# Nanobody mutations against a tRNA ligase C-terminal domain

The target is a His/Gly/Thr/Pro-type tRNA ligase C-terminal domain-containing protein from Gammaproteobacteria.

Target sequence: MLPEWIHPLPVAIATVDESVINYADTLVDLLRLADLHVLTDHSNSSVARKIKRFHQMKIPNILLVGEQEMKTHQVALRRGKSVTTIEKTKLVEQLLAYRNV

Starting nanobody, numbered sequentially along its chain: EVQLVESGGGLVQPGGSLRLSCAASGVTSSNYIMGWFRQAPGKGREFVATHLSGGLGGRTNYADSVKGRFTISRDNAGNSVYLQMNSLRAEDTAVYYCLFFVLGDSPGDDFVKYWGQGTQVTVSS

Here is the predicted structure of the unmutated complex.
């Protein structure tokens, strides 16, 4: 895996459907203000296709946002085969910690 | 109620310096991102600099066009953010807006952006 500081797009967000786009957009604003380049996919592609595309692009941090994440104020973070659930208020701290490695 | 007041703008010759200040009142969270954006006539609002709060690591970030000339800083005793602008150029002419992006202290808190009213910076010979 390439070091994250080399990767031009360190974060991508996959949304389940249109109902969570506003929630996802608030996360995008946060990440960009924290100097984390974020790829968003606003197409009507399935979540599975979005994740596959991000994986093919070798993006190290793939965020998954569905209705459950929105309701519980969380984000699912996929790194390789590992998936963890993170509170939205801790997202920047966690991603910046990974970037410094 | 959060309020932001910018100050320090003005008219300056190319190569000159200005220091912008932004005083925040009503901020009850310690978990936020501070920043400066600018808007030139007929253009959209453009990112200039951000400063993360200490709880977010205290990092700074700058637009490429201002790196090495502008410095963002904060006052830990109060909720104030500053922008030191050196070696000013005509293309720096814009209205400068202060931003506080508040994350809140609890998971259920909404993320909220607060903008100031803007302060005019004019760089002209």
């Amino acid at each position: 895996m390439l070091p994250e500081w080399i990767h031009p797009l360190p974060v991508a967000i996959a949304t389940v459907d249109e109902s969570v786009i506003n929630y996802a957009d608030t996360l995008v604003d946060l990440l960009r203000l924290a100097d984390l380049h974020v790829l968003t996919d606003h197409s009507n592609s399935s979540v599975a296709r979005k994740i596959k595309r991000f994986h093919q692009m070798k993006i190290p941090n793939i965020l998954l946002v569905g209705e459950q994440e929105m309701k519980t104020h969380q984000v699912a973070l996929r790194r390789g085969k590992s998936v963890t659930t993170i509170e939205k208020t801790k997202l920047v701290e966690q991603l910046l910690a990974y970037r410094n490695v | 109620e959060v309020q932001l007041v910018e100050s320090g703008g003005g008219l300056v010759q190319p190569g000159g310096s200005l220091r912008l200040s932004c005083a925040a009142s009503g901020v009850t969270s310690s978990n936020y991102i501070m920043g400066w954006f600018r808007q030139a006539p007929g253009k959209g609002r453009e990112f200039v600099a951000t400063h993360l709060s200490g709880g977010l690591g205290g990092r700074t970030n700058y637009a490429d066009s201002v790196k090495g000339r502008f410095t963002i800083s904060r006052d830990n005793a109060g909720n104030s953010v500053y922008l030191q602008m050196n070696s000013l150029r005509a293309e720096d002419t814009a209205v400068y807006y202060c931003l506080f992006f508040v994350l809140g202290d609890s998971p259920g808190d909404d993320f909220v952006k607060y903008w100031g009213q803007g302060t005019q910076v004019t760089v002209s010979s």

Every structure and binding outcome here is a prediction from a modelled interface, not a measurement.

## F111Y and K113D

In the nanobody's CDR3, F111 rests on target L30, K88 and T89, while K113 forms a salt bridge with target D29. Where does the F111Y/K113D mutant stand against the starting design, the current lead?

Far behind in predicted binding. No reliable pose emerges. Aspartate would face D29 with a like charge, a plausible cause, but the tyrosine may share the blame.

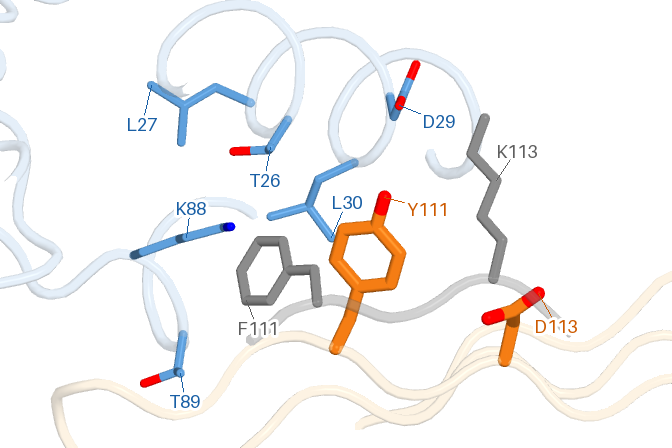
F111Y and K113D near target D29, L30, K88 and T89, with old side chains gray, new ones orange and target residues blue. Only one of the repeated predictions is pictured each time, with dashes for its possible hydrogen bonds; the text counts only contacts that most of the models share.

## G108N

G108 in CDR3 only grazes target H73. Is G108N a favourable change?

It is predicted to be neutral. Asparagine gains a hydrogen bond to H73, perhaps worth little because water can satisfy both partners too.

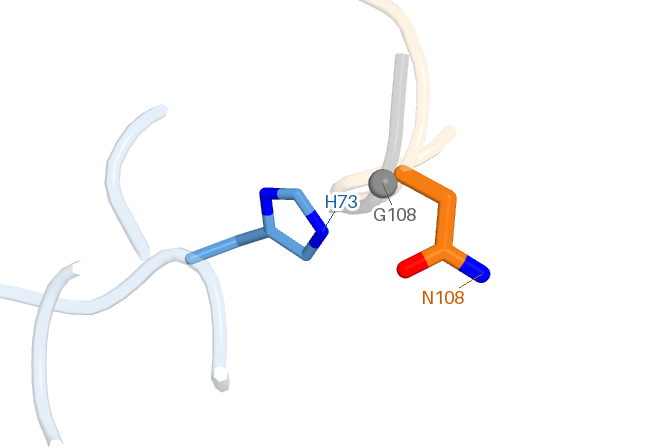
G108N beside target H73.

## T50I and F101M

T50 in CDR2 lies against target L33 and hydrogen-bonds to its backbone. F101 in CDR3 covers target D29, L30 and L33. Do T50I and F101M together leave binding intact?

No, predicted binding falls sharply. The model cannot place this mutant with confidence. Losing both a hydroxyl and an aromatic ring probably disrupts the fit around L33, though their effects cannot be separated.

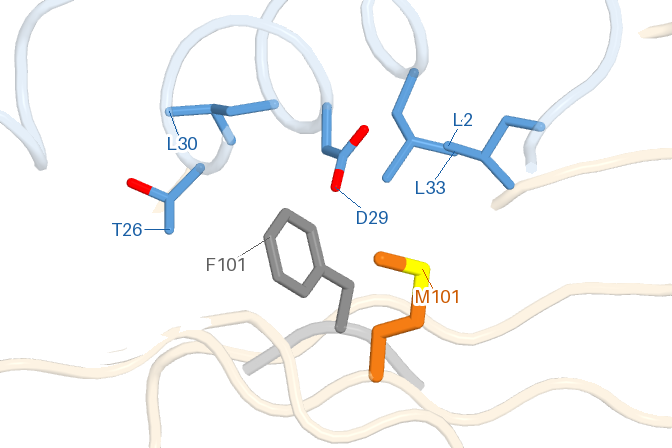
F101M with target T26, D29, L30 and L33.

## F111M

The ring of F111 sits against target L30, K88 and T89. True or false: F111M costs the nanobody some binding?

False; predicted binding is about the same. Methionine settles against target T26, L27 and K88, suggesting that a flexible nonpolar chain can stand in for the ring.

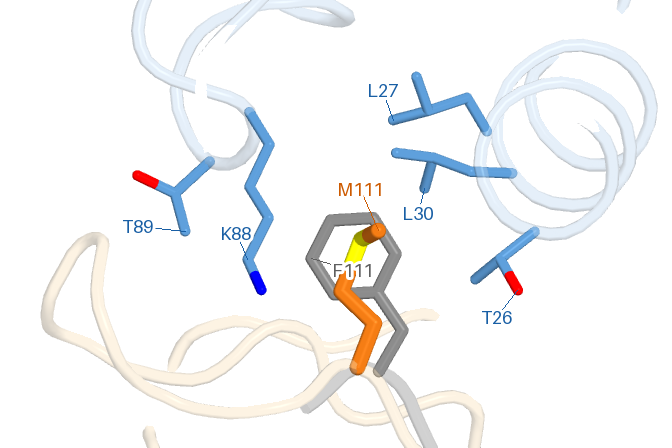
F111M among target T26, L27, L30, K88 and T89.

## G104F

Consider G104 in CDR3, which brushes target T89. Does G104F raise, lower or preserve binding?

It lowers predicted binding. Despite its size, phenylalanine still only skims T89. The loop may need glycine's backbone freedom here.

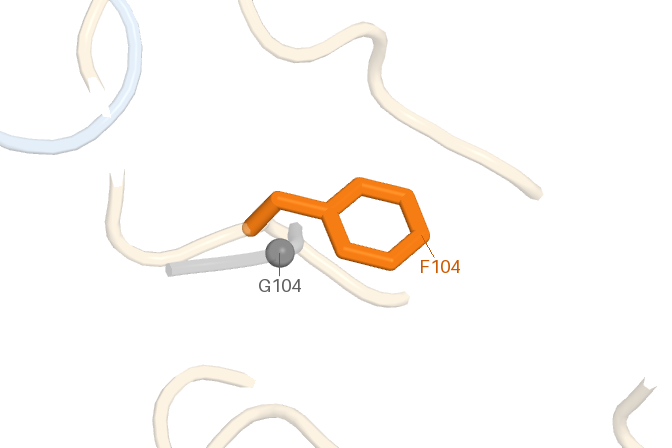
G104F, with no target residue close enough to draw.

## G104S

Serine is a much smaller replacement for that same glycine at the edge of target T89. Is G104S good or bad for binding?

Bad, the model predicts. Its pose is uncertain. With both small and large side chains faring worse, a need for glycine itself seems likelier than a problem of bulk.

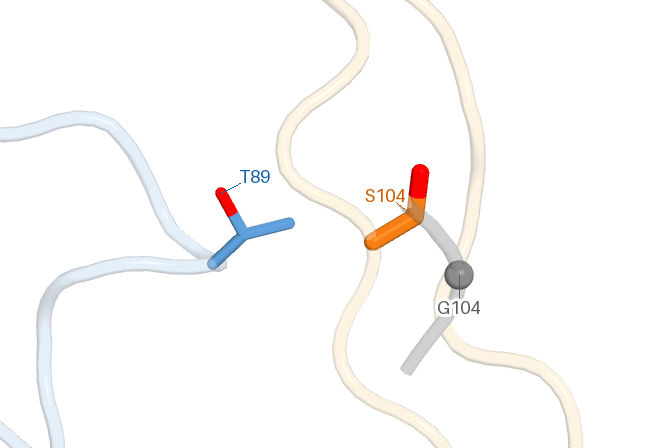
G104S near target T89.

## P107N

P107 in CDR3 lightly touches target H73, E87, K88 and T89. Where does P107N stand against the current lead?

Behind it in predicted binding. Asparagine keeps no consistent contact with the target. Proline's rigid ring may help hold the loop in shape.

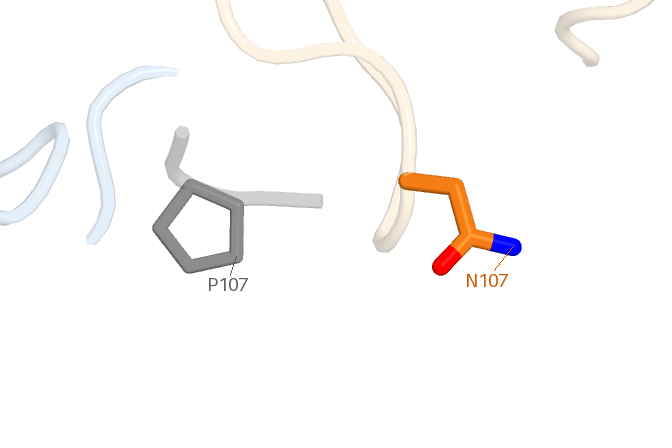
P107N, with the old binder laid onto the new pose and no target residue close enough to draw.

## R59E

R59 in CDR2 leans on target L96, with its positive charge close to that of target R99. Would R59E be favourable?

Neither favourable nor harmful, as computed. Glutamate makes a salt bridge with R99 but gives up the packing on L96, and the two effects may cancel.

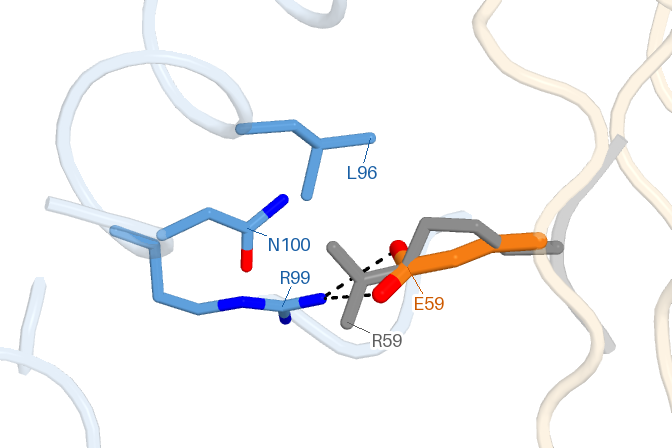
R59E with target L96, R99 and N100.

## G108H

G108, with no side chain, makes only a glancing contact with target H73. Does G108H leave binding intact?

Yes, predicted binding is essentially untouched. Histidine reaches H73 no better than glycine does, so this position seems to have room to spare.

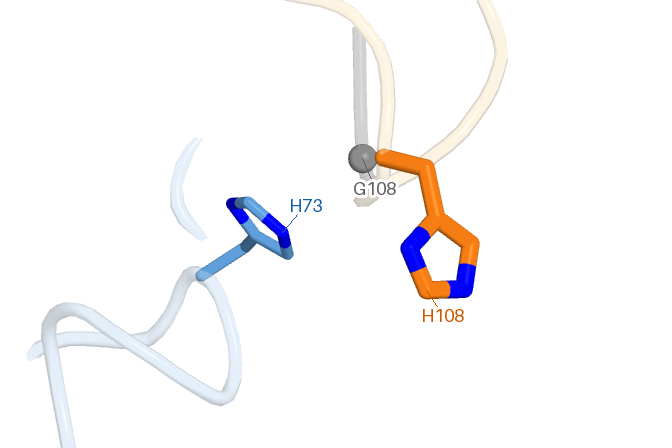
G108H beside target H73.

## L52P

L52 in CDR2 packs against target A34. True or false: L52P loses binding?

True, and the predicted loss is large. No dependable pose is found. Proline removes leucine's nonpolar reach and constrains the backbone, and either could unsettle CDR2.

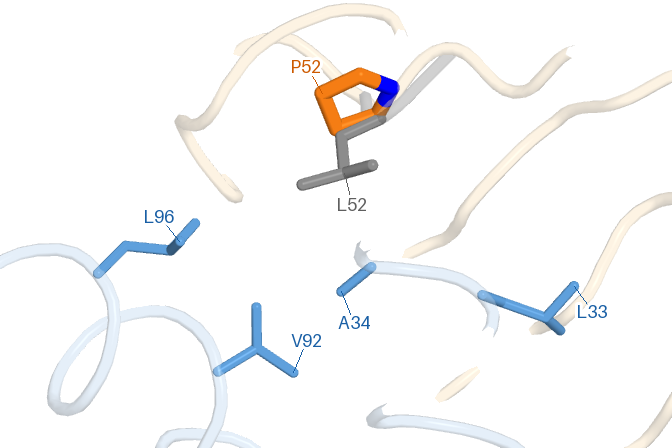
L52P with target L33, A34, V92 and L96.

## L103T

Consider L103 in CDR3, which rests on target L30. Does L103T raise, lower or preserve binding?

It preserves predicted binding. The shorter, more polar threonine only brushes target L30 and T89, so close packing from this position appears dispensable.

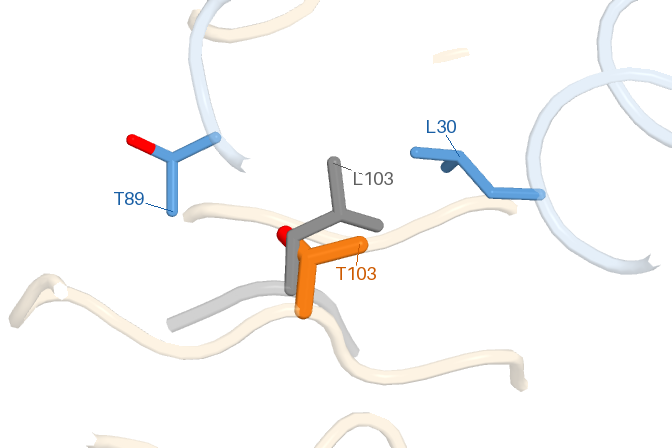
L103T near target L30 and T89.

## V102G

V102 in CDR3 has no lasting contact with the target. Is V102G good or bad?

Good: predicted binding improves, and this mutant becomes the current lead. Glycine makes no steady contact either, and neighbouring F101 stops packing against target D29. The contacts do not explain the gain, though a more flexible loop might.

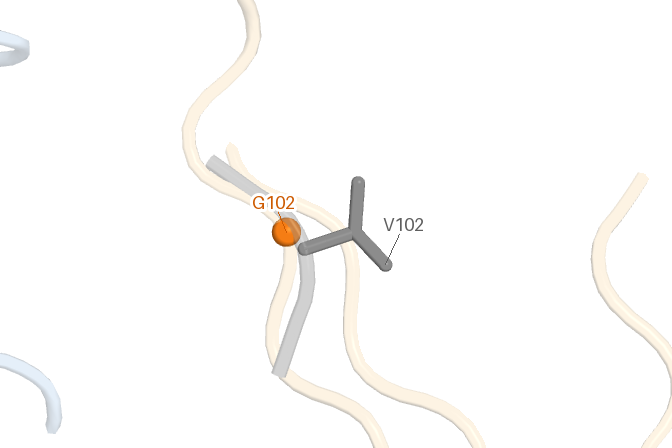
V102G, with no target residue close enough to draw.

## F111I

With V102G in place, F111 lies against target T26, L27, L30 and K88. Where does F111I stand against the current lead?

Behind it, by prediction. Isoleucine keeps T26 and K88 but loses both leucines, even as the nanobody's F101 regains target D29. Its branch near the backbone may fit less readily than methionine's flexible chain.

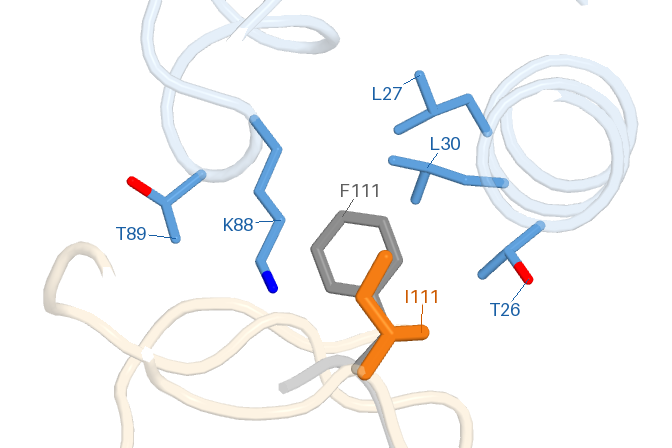
F111I among target T26, L27, L30, K88 and T89.

## K113M

K113 still forms its salt bridge with target D29. Is K113M a favourable change?

No, it is predicted to be unfavourable. Methionine is similar in length but uncharged, and holds no steady target contact. Together with the earlier mutant carrying K113D, this suggests that the positive charge matters.

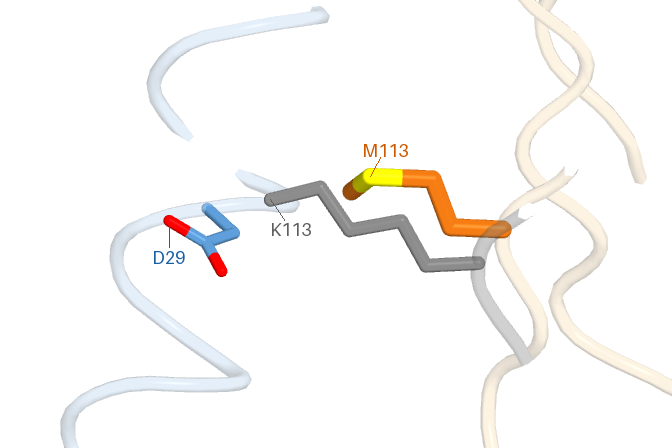
K113M beside target D29.

## R59Q and G108S

R59 packs against target L96 near the like-charged target R99, and G108 grazes target H73. Do R59Q and G108S together leave binding intact?

Yes, and they improve it in the model, so both join V102G in the current lead. Glutamine hydrogen-bonds to R99, serine packs against H73, and the nanobody's F101 again meets target D29. Relief of charge repulsion may help, but R59E also removes it without a gain, and neither new mutation is tested alone.

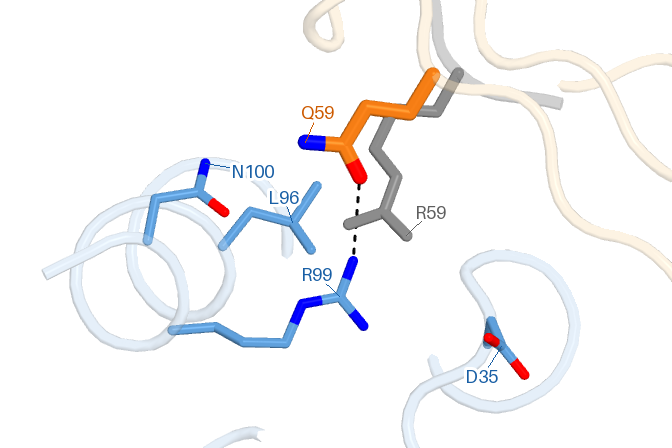
R59Q with target D35, L96, R99 and N100.

## F111G

In the current lead, F111 covers target T26, L27, L30 and K88. True or false: F111G costs binding?

False; predicted binding rises, and the mutation is kept. Glycine only grazes T26, and the pose shifts. The nanobody's N31 now packs against target T89, T50 against target L33 and L52 against target V92, while its D109 loses a backbone hydrogen bond to target K88. Removing the side chain may allow a better overall seating that methionine and isoleucine, tried in earlier leads, do not reach.

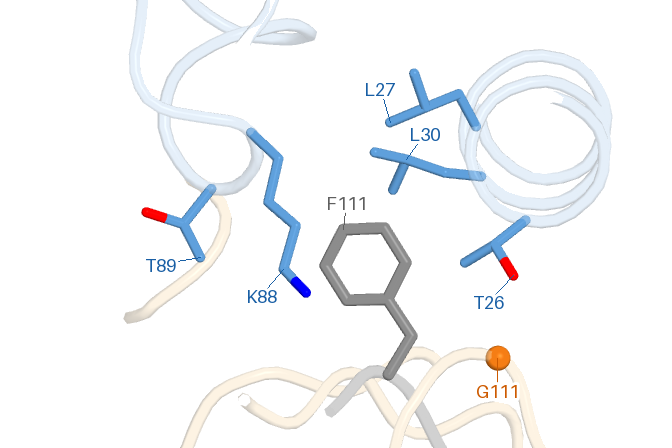
F111G with target T26, L27, L30, K88 and T89.

## The final design

The best design carries R59Q, V102G, G108S and F111G. It has a confidently modelled interface and is predicted to bind far better than the start.

Final sequence: EVQLVESGGGLVQPGGSLRLSCAASGVTSSNYIMGWFRQAPGKGREFVATHLSGGLGGQTNYADSVKGRFTISRDNAGNSVYLQMNSLRAEDTAVYYCLFFGLGDSPSDDGVKYWGQGTQVTVSS

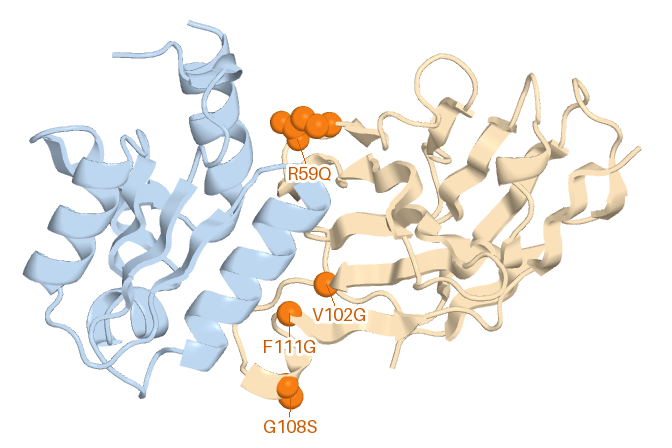
The final complex, with the target pale blue, the nanobody pale orange and side chains that differ from the start as orange spheres.

## What does this target want from a binder?

The predictions favour a largely nonpolar surface around the target's helical L30, L33 and A34. The nanobody's I33, F37, T50, L99 and F101 surround target L33, with T50 also hydrogen-bonding to its backbone. Nanobody L52 covers target A34 and V92, and L103 meets target L30, although threonine is tolerated there.

Around this core, they favour a positive side chain at nanobody position 113 for target D29. In the final model, nanobody D110 forms a salt bridge with target K88, while the backbones of G104 and D105 hydrogen-bond to target K88 and H73 respectively. Neutral, polar Q59 and S108 are favoured as a pair.

CDR3 shape appears to count as much as added contacts, with glycine preferred at 102, 104 and 111 and proline at 107. The predictions argue against proline at 52, isoleucine at 111, removing the positive charge at 113, and combining T50I with F101M.